# A minibinder at the glycine-rich loop and strand edge of acylphosphatase

The surface covered by this binder, on the acylphosphatase of Syntrophotalea carbinolica, had three parts: a glycine-rich loop leading into a helix, a strand ending in an acidic turn, and a C-terminal tail ending in phenylalanine. The structures and effects on binding described here were computed, and are plausible estimates rather than measurements.

Target sequence: MKPIRVKVKVNGRVQGVGFRHFTYKTAISLELTGWVRNLEDGCVEAVAEGPRQQVEEWLAALKKGPPASKVAGLTIQREIVEGVFERFEVRF

Starting binder, 86 residues: SMEERLQRIAAEINRDLGALLAKLGAVSRAELAPNNQIIVRVESTDPKRPISEKGFLTVDDFELYSLEEIIRKMAAEVARRLRALQ

Computed backbone of the complex, before any changes:
């Protein structure tokens, strides 16, 4: 099965509440690669590559978020897999 | 106070990230922003490789990561973006 790649934008109370770290830890546990960062508009943006099932589990986890967060919504885009990520990283 | 702590952190970022970025042909400026955030702006000094980026640090970053690790990751990302513009 070929991997998939998604870009997600998360809105809500998601900055300053450990959301990027939660996203990273979840991605590591599911062996996904990619990155997560804060955006200037208060959202969190992330990209993940990996098997469809694991990416879908990761997205489900992001919809819940860590305890201090309040996720209002996710925008999800499929992207072409490039295979350029060696790991999952938090970007500052 | 938290503001005084964050100002000292911004000064350390300005010094240490600035030194790393100078080797890469970039400059940075870290400033305290509202809601106990630090905004870090990075710009390339090479017009053939234009970069203008903002990074956003929140208090939870400093609880989860050392400042050295944050600075190293920022510099590495700038290096990666500059290489991508070759």
């Amino acid at each position: 099965m070929k991997p998939i790649r998604v870009k997600v934008k998360v809105n809500g109370r998601v900055q300053g509440v450990g959301f990027r770290h939660f996203t990273y830890k979840t991605a590591i546990s599911l062996e996904l690669t990619g990155w997560v960062r804060n955006l200037e508009d208060g959202c969190v943006e992330a990209v993940a590559e990996g098997p469809r099932q694991q990416v879908e589990e990761w997205l489900a986890a992001l919809k819940k978020g860590p305890p201090a967060s309040k996720v209002a919504g996710l925008t999800i885009q499929r992207e072409i897999v490039e295979g350029v990520f060696e790991r999952f990283e938090v970007r500052f | 106070s938290m503001e005084e702590r964050l100002q000292r952190i911004a000064a350390e970022i300005n010094r240490d990230l600035g030194a790393l970025l100078a080797k890469l042909g970039a400059v940075s400026r870290a400033e305290l922003a509202p809601n106990n955030q630090i905004i870090v702006r990075v710009e390339s000094t090479d017009p053939k490789r234009p970069i203008s980026e903002k990074g956003f640090l929140t208090v939870d970053d400093f609880e989860l990561y050392s400042l050295e690790e944050i600075i190293r990751k920022m510099a590495a990302e700038v290096a990666r973006r500059l290489r991508a513009l070759q």

At the outset, the binder's third strand lay against target Glu40. Its second helix faced target Gly16, Gly18, Arg20 and His21, and its third helix covered target Arg91 and Phe92. Each variant was made from, and compared with, the best design up to that point, called the working design. Residues belong to the binder unless identified as the target's.

## The strand beside the acidic turn

The Phe56Val variant, set against the starting design, was predicted to be a much stronger binder. Phenylalanine at this third-strand position had rested on target Glu40. Valine lay against target Asn38, Leu39 and Glu40, and its backbone hydrogen-bonded to that asparagine. On the second strand, Gln37 gained hydrogen bonds to target Gln15 and the backbone of target Glu40, while Ile39 came to rest on the same glutamate. A compact, beta-branched side chain suits a strand, and probably let the two proteins settle closer together. This variant became the working design.

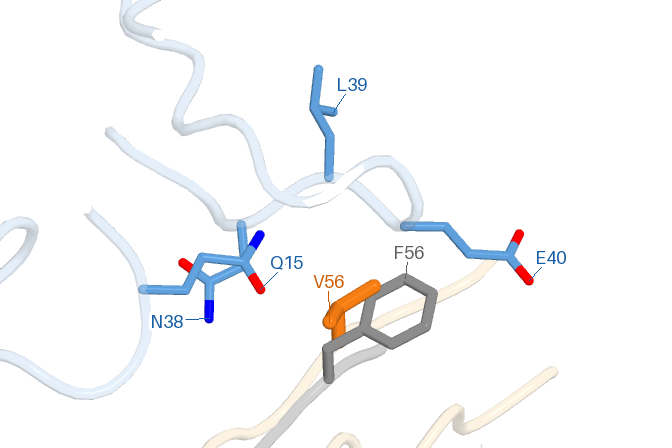
Phe56Val, with the old side chain in gray, the new one in orange, and target Gln15, Asn38, Leu39 and Glu40 in blue. In every panel, a dashed line is a polar contact in that particular model; the description keeps to bonds found in a majority of the models.

After Val56Leu, the predicted affinity was much lower. Leucine only grazed the target and the backbone hydrogen bond disappeared, along with the bonds from Gln37 and the packing of Ile39. Leucine is also hydrophobic, but it is longer and branches farther from the backbone, which suggested that shape mattered here.

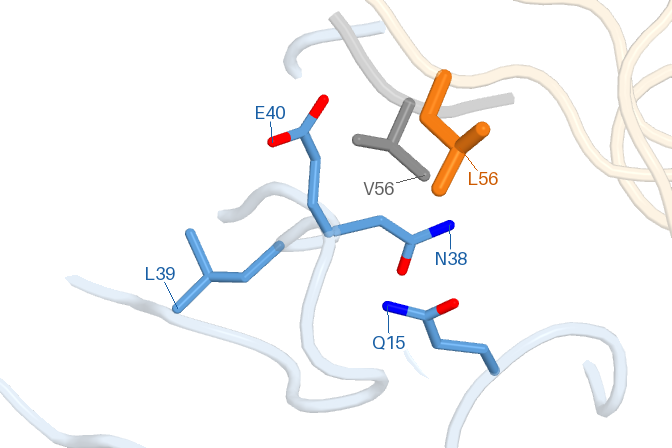
Val56Leu beside target Gln15, Asn38, Leu39 and Glu40.

The Val56Lys variant was expected to bind far more weakly than the working design. Lysine formed a hydrogen bond with target Gln15 but gave up valine's packing and backbone bond, and the Gln37 and Ile39 contacts were again lost. A polar link from a long, flexible side chain was apparently a poor exchange for a closely seated strand.

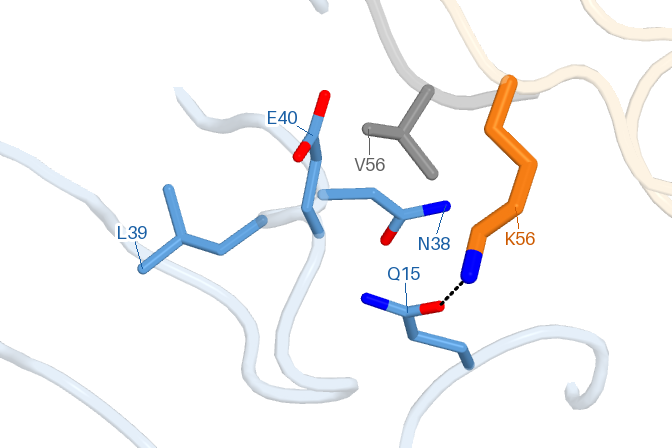
Val56Lys with target Gln15, Asn38, Leu39 and Glu40.

## The target's tail and the binder's sheet

With Lys73Ala, in the third helix, predicted binding stayed about where it was. Alanine touched target Phe92 as lysine had, so the long side chain and its charge seemed dispensable. The working design kept Lys73.

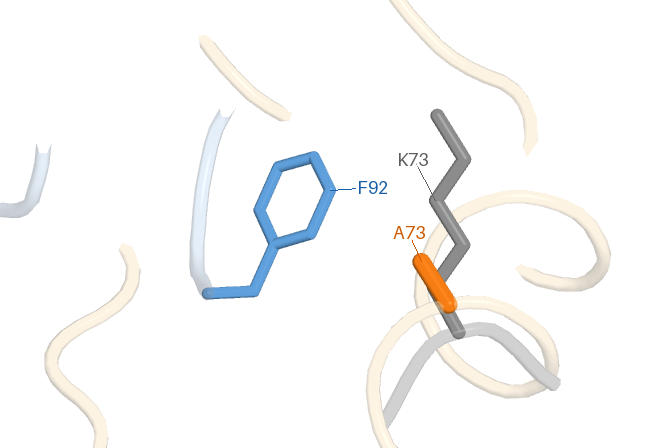
Lys73Ala next to target Phe92.

The Val56Trp + Asp60Leu variant, set against the working design, was modelled as a much weaker binder. Tryptophan still covered target Asn38, Leu39 and Glu40, but its backbone bonded to target Arg20 instead, and the Gln37 and Ile39 contacts vanished. In the second helix, Asp60 had nestled against target Gly16 and Gly18, hydrogen-bonded to the latter's backbone and formed a salt bridge with target Arg20. Leucine merely leaned on target His21. The added bulk, the missing carboxylate or both could have been responsible.

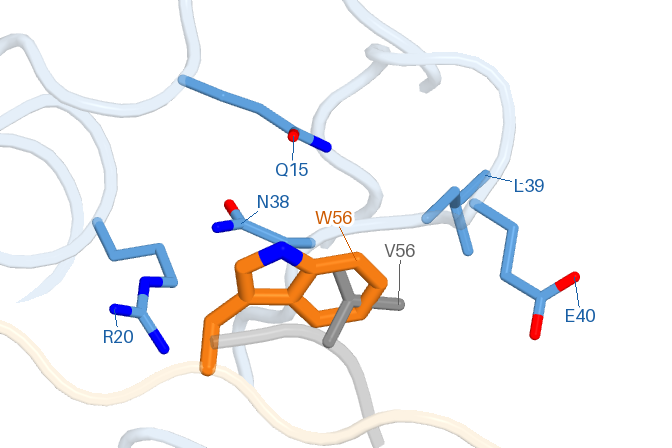
Val56Trp among target Gln15, Arg20, Asn38, Leu39 and Glu40.

After Thr58Ser, the computed affinity was far lower. From the loop following the third strand, threonine had hydrogen-bonded to target Arg20 and Asn38 and to the backbone of target Gly16. Serine retained a hydroxyl yet scarcely reached these partners. Threonine's methyl group probably helped hold the hydroxyl and the loop in a useful orientation.

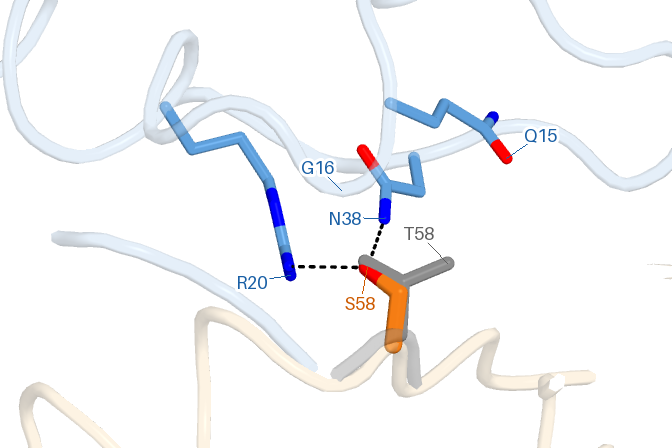
Thr58Ser near target Gln15, Gly16, Arg20 and Asn38.

The Tyr65Phe + Ile70Trp variant was expected to bind more weakly than the working design. Both original residues, one in a loop and one in the third helix, had touched target Phe92. Tryptophan still did, but Phe65 had no lasting contact with the target, and Leu57 and Asp61 also lost touch with target Phe92. The large indole may have displaced that residue, although its effect could not be separated from the loss of the tyrosine hydroxyl.

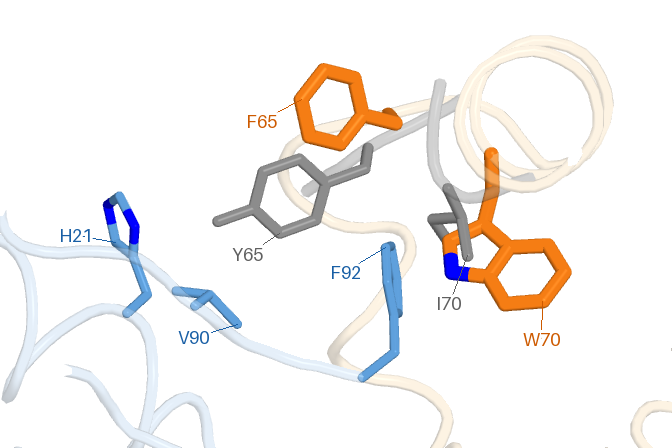
Tyr65Phe + Ile70Trp with target His21, Val90 and Phe92.

With Val56Thr, predicted binding fell sharply. Threonine only brushed target Arg20 and Asn38, and the backbone bond and the supporting contacts of Gln37 and Ile39 were gone. Threonine has nearly the shape of valine, with a hydroxyl in place of a methyl, so branching alone appeared insufficient. The site seemed to require a side chain that was both compact and nonpolar.

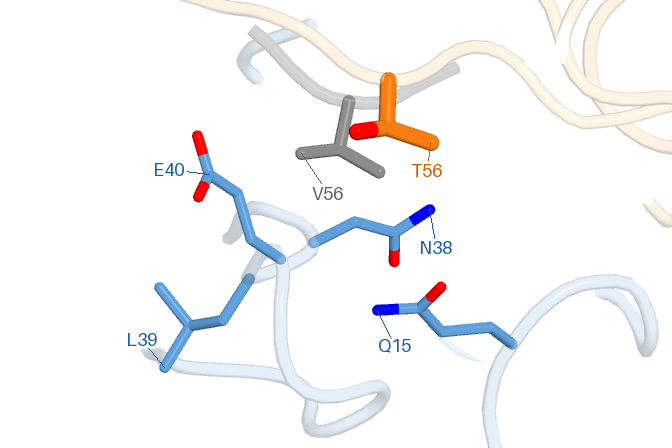
Val56Thr beside target Gln15, Asn38, Leu39 and Glu40.

The Ile39Tyr variant was predicted to be a much weaker binder than the working design. Isoleucine on the second strand had lain against target Glu40, whereas tyrosine hardly met it. Gln37 and Thr58 also lost their hydrogen bonds to the target backbone, and Val56 parted from target Leu39. The aromatic ring presumably fitted poorly enough to unsettle its neighbours.

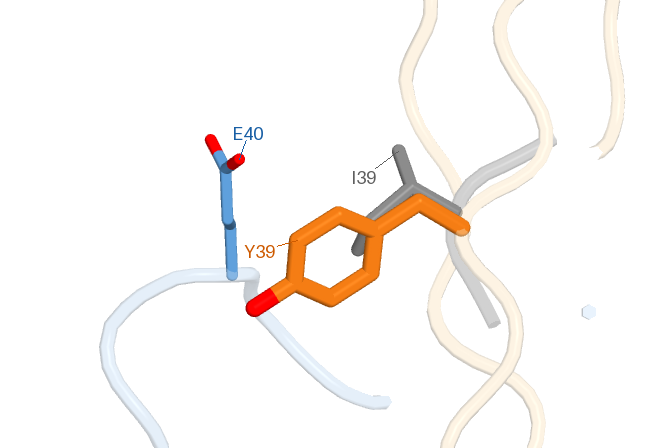
Ile39Tyr next to target Glu40.

After Lys73Ile + Met74Leu, the modelled affinity was lower. Both third-helix positions touched target Phe92 before and after, so the contacts did not explain the decline, and neither edit could be singled out.

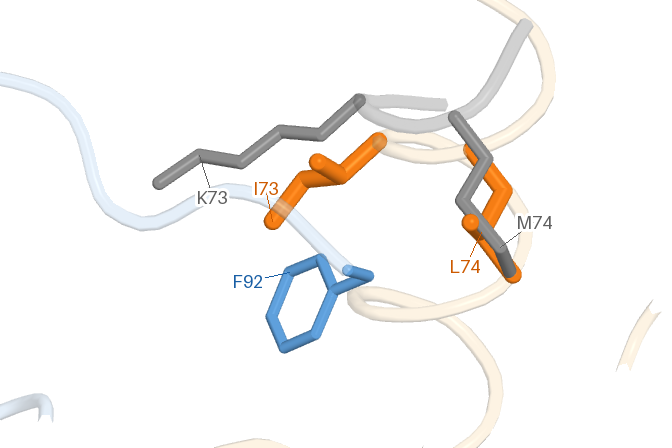
Lys73Ile + Met74Leu beside target Phe92.

## The second helix and the glycine-rich loop

The Asp60Thr + Met74Lys variant was expected to bind far more weakly than the working design. No reliable bound arrangement emerged, so its contacts could not be read. The edits removed the carboxylate that had paired with target Arg20 and put a charge where methionine had met target Phe92. Either change could plausibly have been costly.

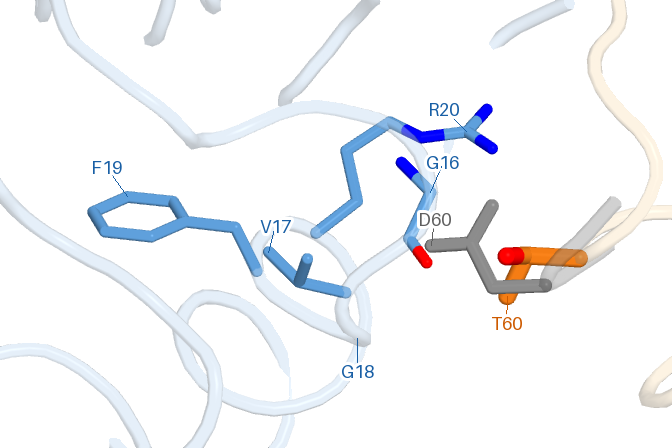
Asp60Thr with target Gly16, Val17, Gly18, Phe19 and Arg20.

With Leu64Glu, computed binding was essentially unchanged. Glutamate in the second helix preserved leucine's packing against target His21 and added a hydrogen bond to it, while a salt bridge between Arg80 and target Glu89 was lost elsewhere. The new bond may have done little more than replace bonds to water. Leu64 was retained.

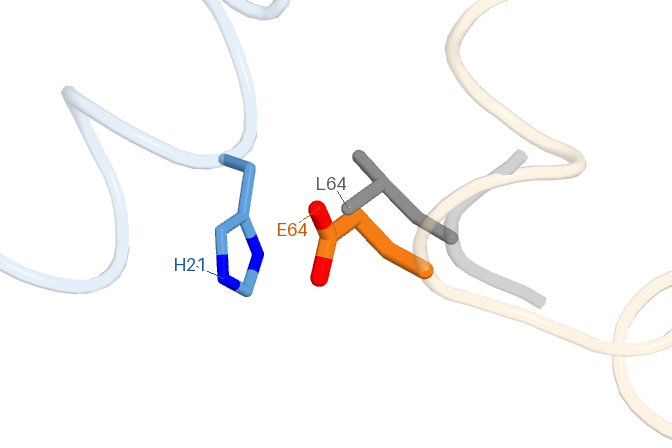
Leu64Glu next to target His21.

The Asp61Phe variant, set against the working design, was predicted to be a far weaker binder. This second-helix aspartate had formed a salt bridge with target Arg20 while touching target Phe92, linking two parts of the site. With phenylalanine, the binder could not be placed with confidence. A bulky ring probably both crowded this junction and deprived the arginine of a charged partner.

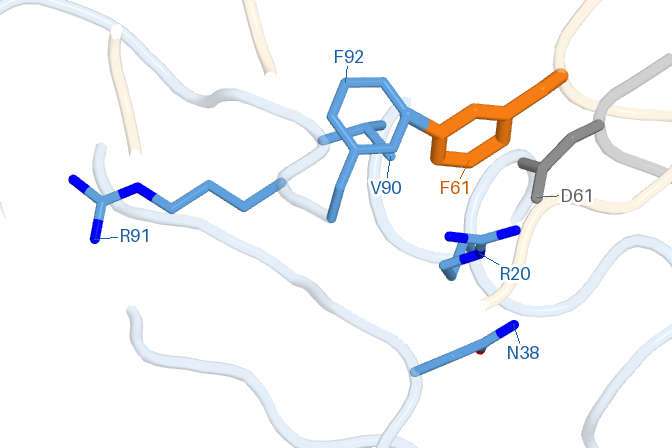
Asp61Phe among target Arg20, Asn38, Val90, Arg91 and Phe92.

After Asp60Tyr, the predicted affinity was much lower. Tyrosine lay across target Val17, Gly18 and His21, without aspartate's salt bridge or its bond to the loop backbone. The binder shifted, finding new hydrogen bonds through Lys54, Val56 and Glu63 but losing the Gln37 and Ile39 contacts. Backbone amides near the start of a helix, with an arginine beside them, make a natural site for a small anion. That may be why every variant lacking Asp60 fared poorly.

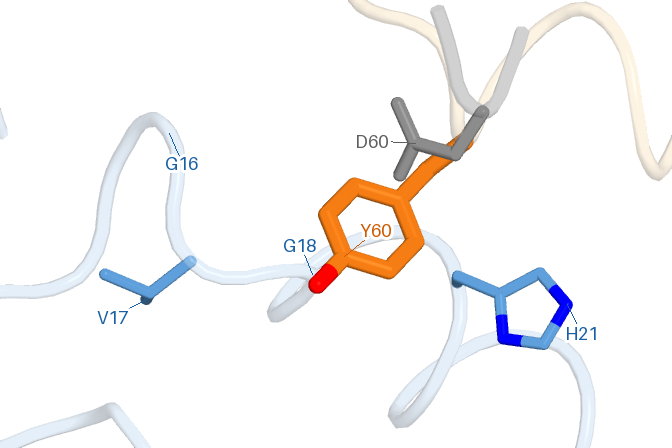
Asp60Tyr with target Gly16, Val17, Gly18 and His21, the old binder overlaid on the new pose.

The Leu64Gln + Met74Tyr variant was expected to bind more weakly than the working design. Glutamine touched and hydrogen-bonded to target His21, as glutamate had, and tyrosine took over methionine's contact with target Phe92. These contacts offered no clear cause. The tolerance of glutamate at position 64 cast some suspicion on Met74Tyr, but that edit was never examined alone.

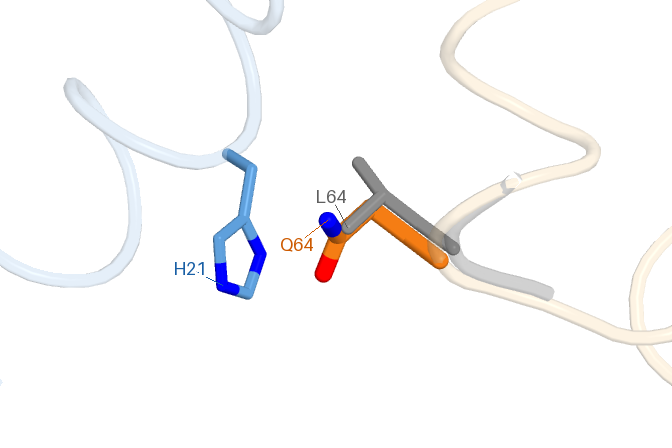
Leu64Gln beside target His21.

## Around the target's charged side chains

With Gln37Arg, on the second strand, predicted binding went up. Arginine kept the hydrogen bond to the backbone of target Glu40 but not the one to target Gln15. Elsewhere, Thr58 gained packing against target Gly16, and Arg80 lost its salt bridge to target Glu89. This exchange did not obviously account for the gain. A positive charge near the acidic turn may have helped, although no salt bridge to it appeared. The variant, carrying Val56 and Arg37, became the working design.

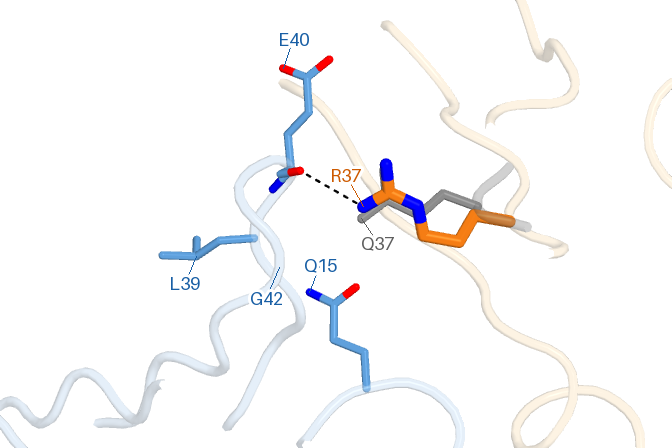
Gln37Arg near target Gln15, Leu39, Glu40 and Gly42.

The Asp61Gln variant, set against this new working design, was modelled as a weaker binder. Glutamine still touched target Phe92, but the salt bridge to target Arg20 became a hydrogen bond from a neutral side chain, and Ile39 slipped off target Glu40. The penalty was milder than with phenylalanine, suggesting that a polar amide could do part of the carboxylate's work.

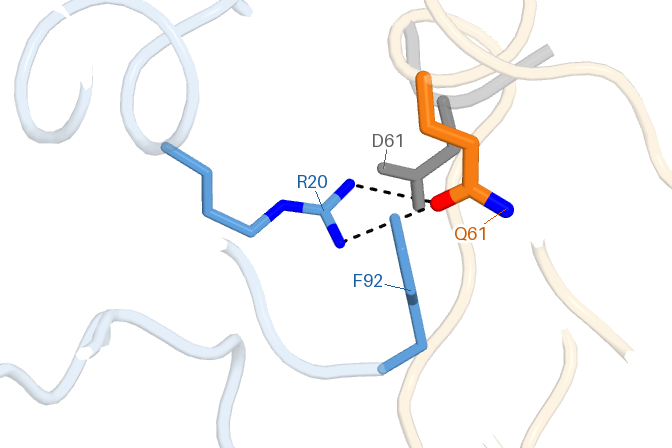
Asp61Gln with target Arg20 and Phe92.

After Lys54Tyr + Glu77Arg, the predicted affinity was higher. On the third strand, tyrosine traded lysine's salt bridge with target Glu40 for a hydrogen bond to that residue's backbone, and extended the packing to target Leu39. In the third helix, arginine gave up glutamate's salt bridge with target Arg91, stayed against it despite their like charges, and hydrogen-bonded to the backbone of target Phe92. Binder Arg37 also bonded to target Gln15, and Arg80 recovered its salt bridge with target Glu89. Together these gains apparently outweighed the lost ion pairs, though neither edit could be credited alone. Both were carried forward.

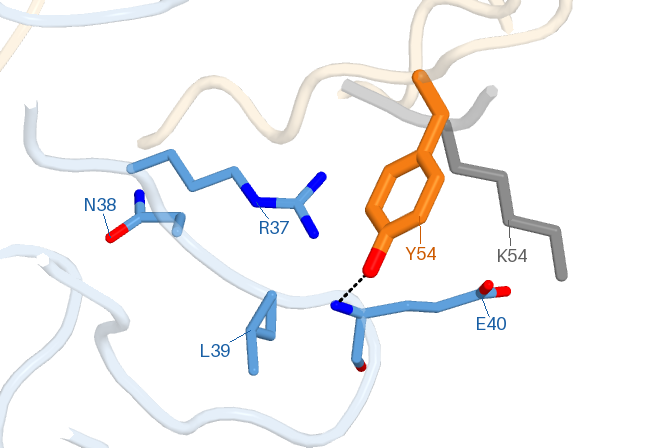
Lys54Tyr beside the target's Arg37, Asn38, Leu39 and Glu40.

## The interface as a whole

The best design of the series carried Gln37Arg + Lys54Tyr + Phe56Val + Glu77Arg. It was predicted to bind far more strongly than the starting design, and its interface was modelled with confidence.

Final sequence: SMEERLQRIAAEINRDLGALLAKLGAVSRAELAPNNRIIVRVESTDPKRPISEYGVLTVDDFELYSLEEIIRKMAARVARRLRALQ

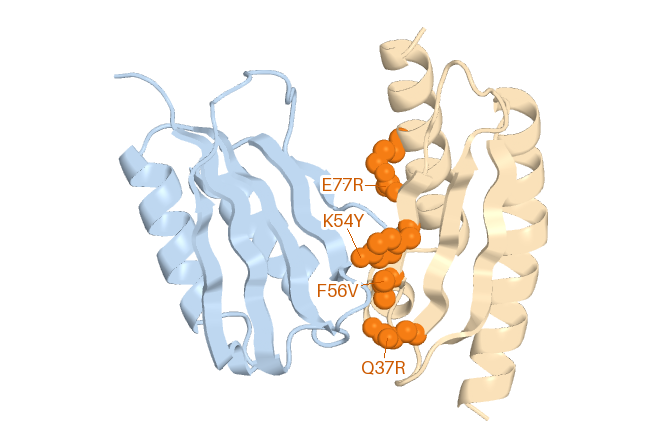
The final complex, with the target in pale blue, the binder in pale orange, and the side chains that differ from the start as orange spheres.

Along the target's strand and acidic turn, the predictions favored close fit and hydrogen bonds to the backbone. Position 56 called for compact, nonpolar valine, and larger or more polar replacements all did much worse. Nearby, isoleucine was preferred to tyrosine at 39, and arginine to glutamine at 37. At the glycine-rich loop and target Arg20, the favored set was threonine at 58 with small, acidic side chains at 60 and 61. The changes to avoid there were trimming the threonine and replacing either aspartate with a neutral residue, especially an aromatic one.

Around target Phe92, the predictions favored keeping the largely hydrophobic cradle of Leu57, Tyr65, Ile70 and Met74, although the evidence came from paired edits and Leu57 was never varied. Positions 64 and 73 allowed some freedom, accepting glutamate and alanine respectively. Tyr54 and Arg77 were favored as a pair even at the cost of salt bridges, whereas every variant that removed a carboxylate facing target Arg20 was predicted to bind more weakly.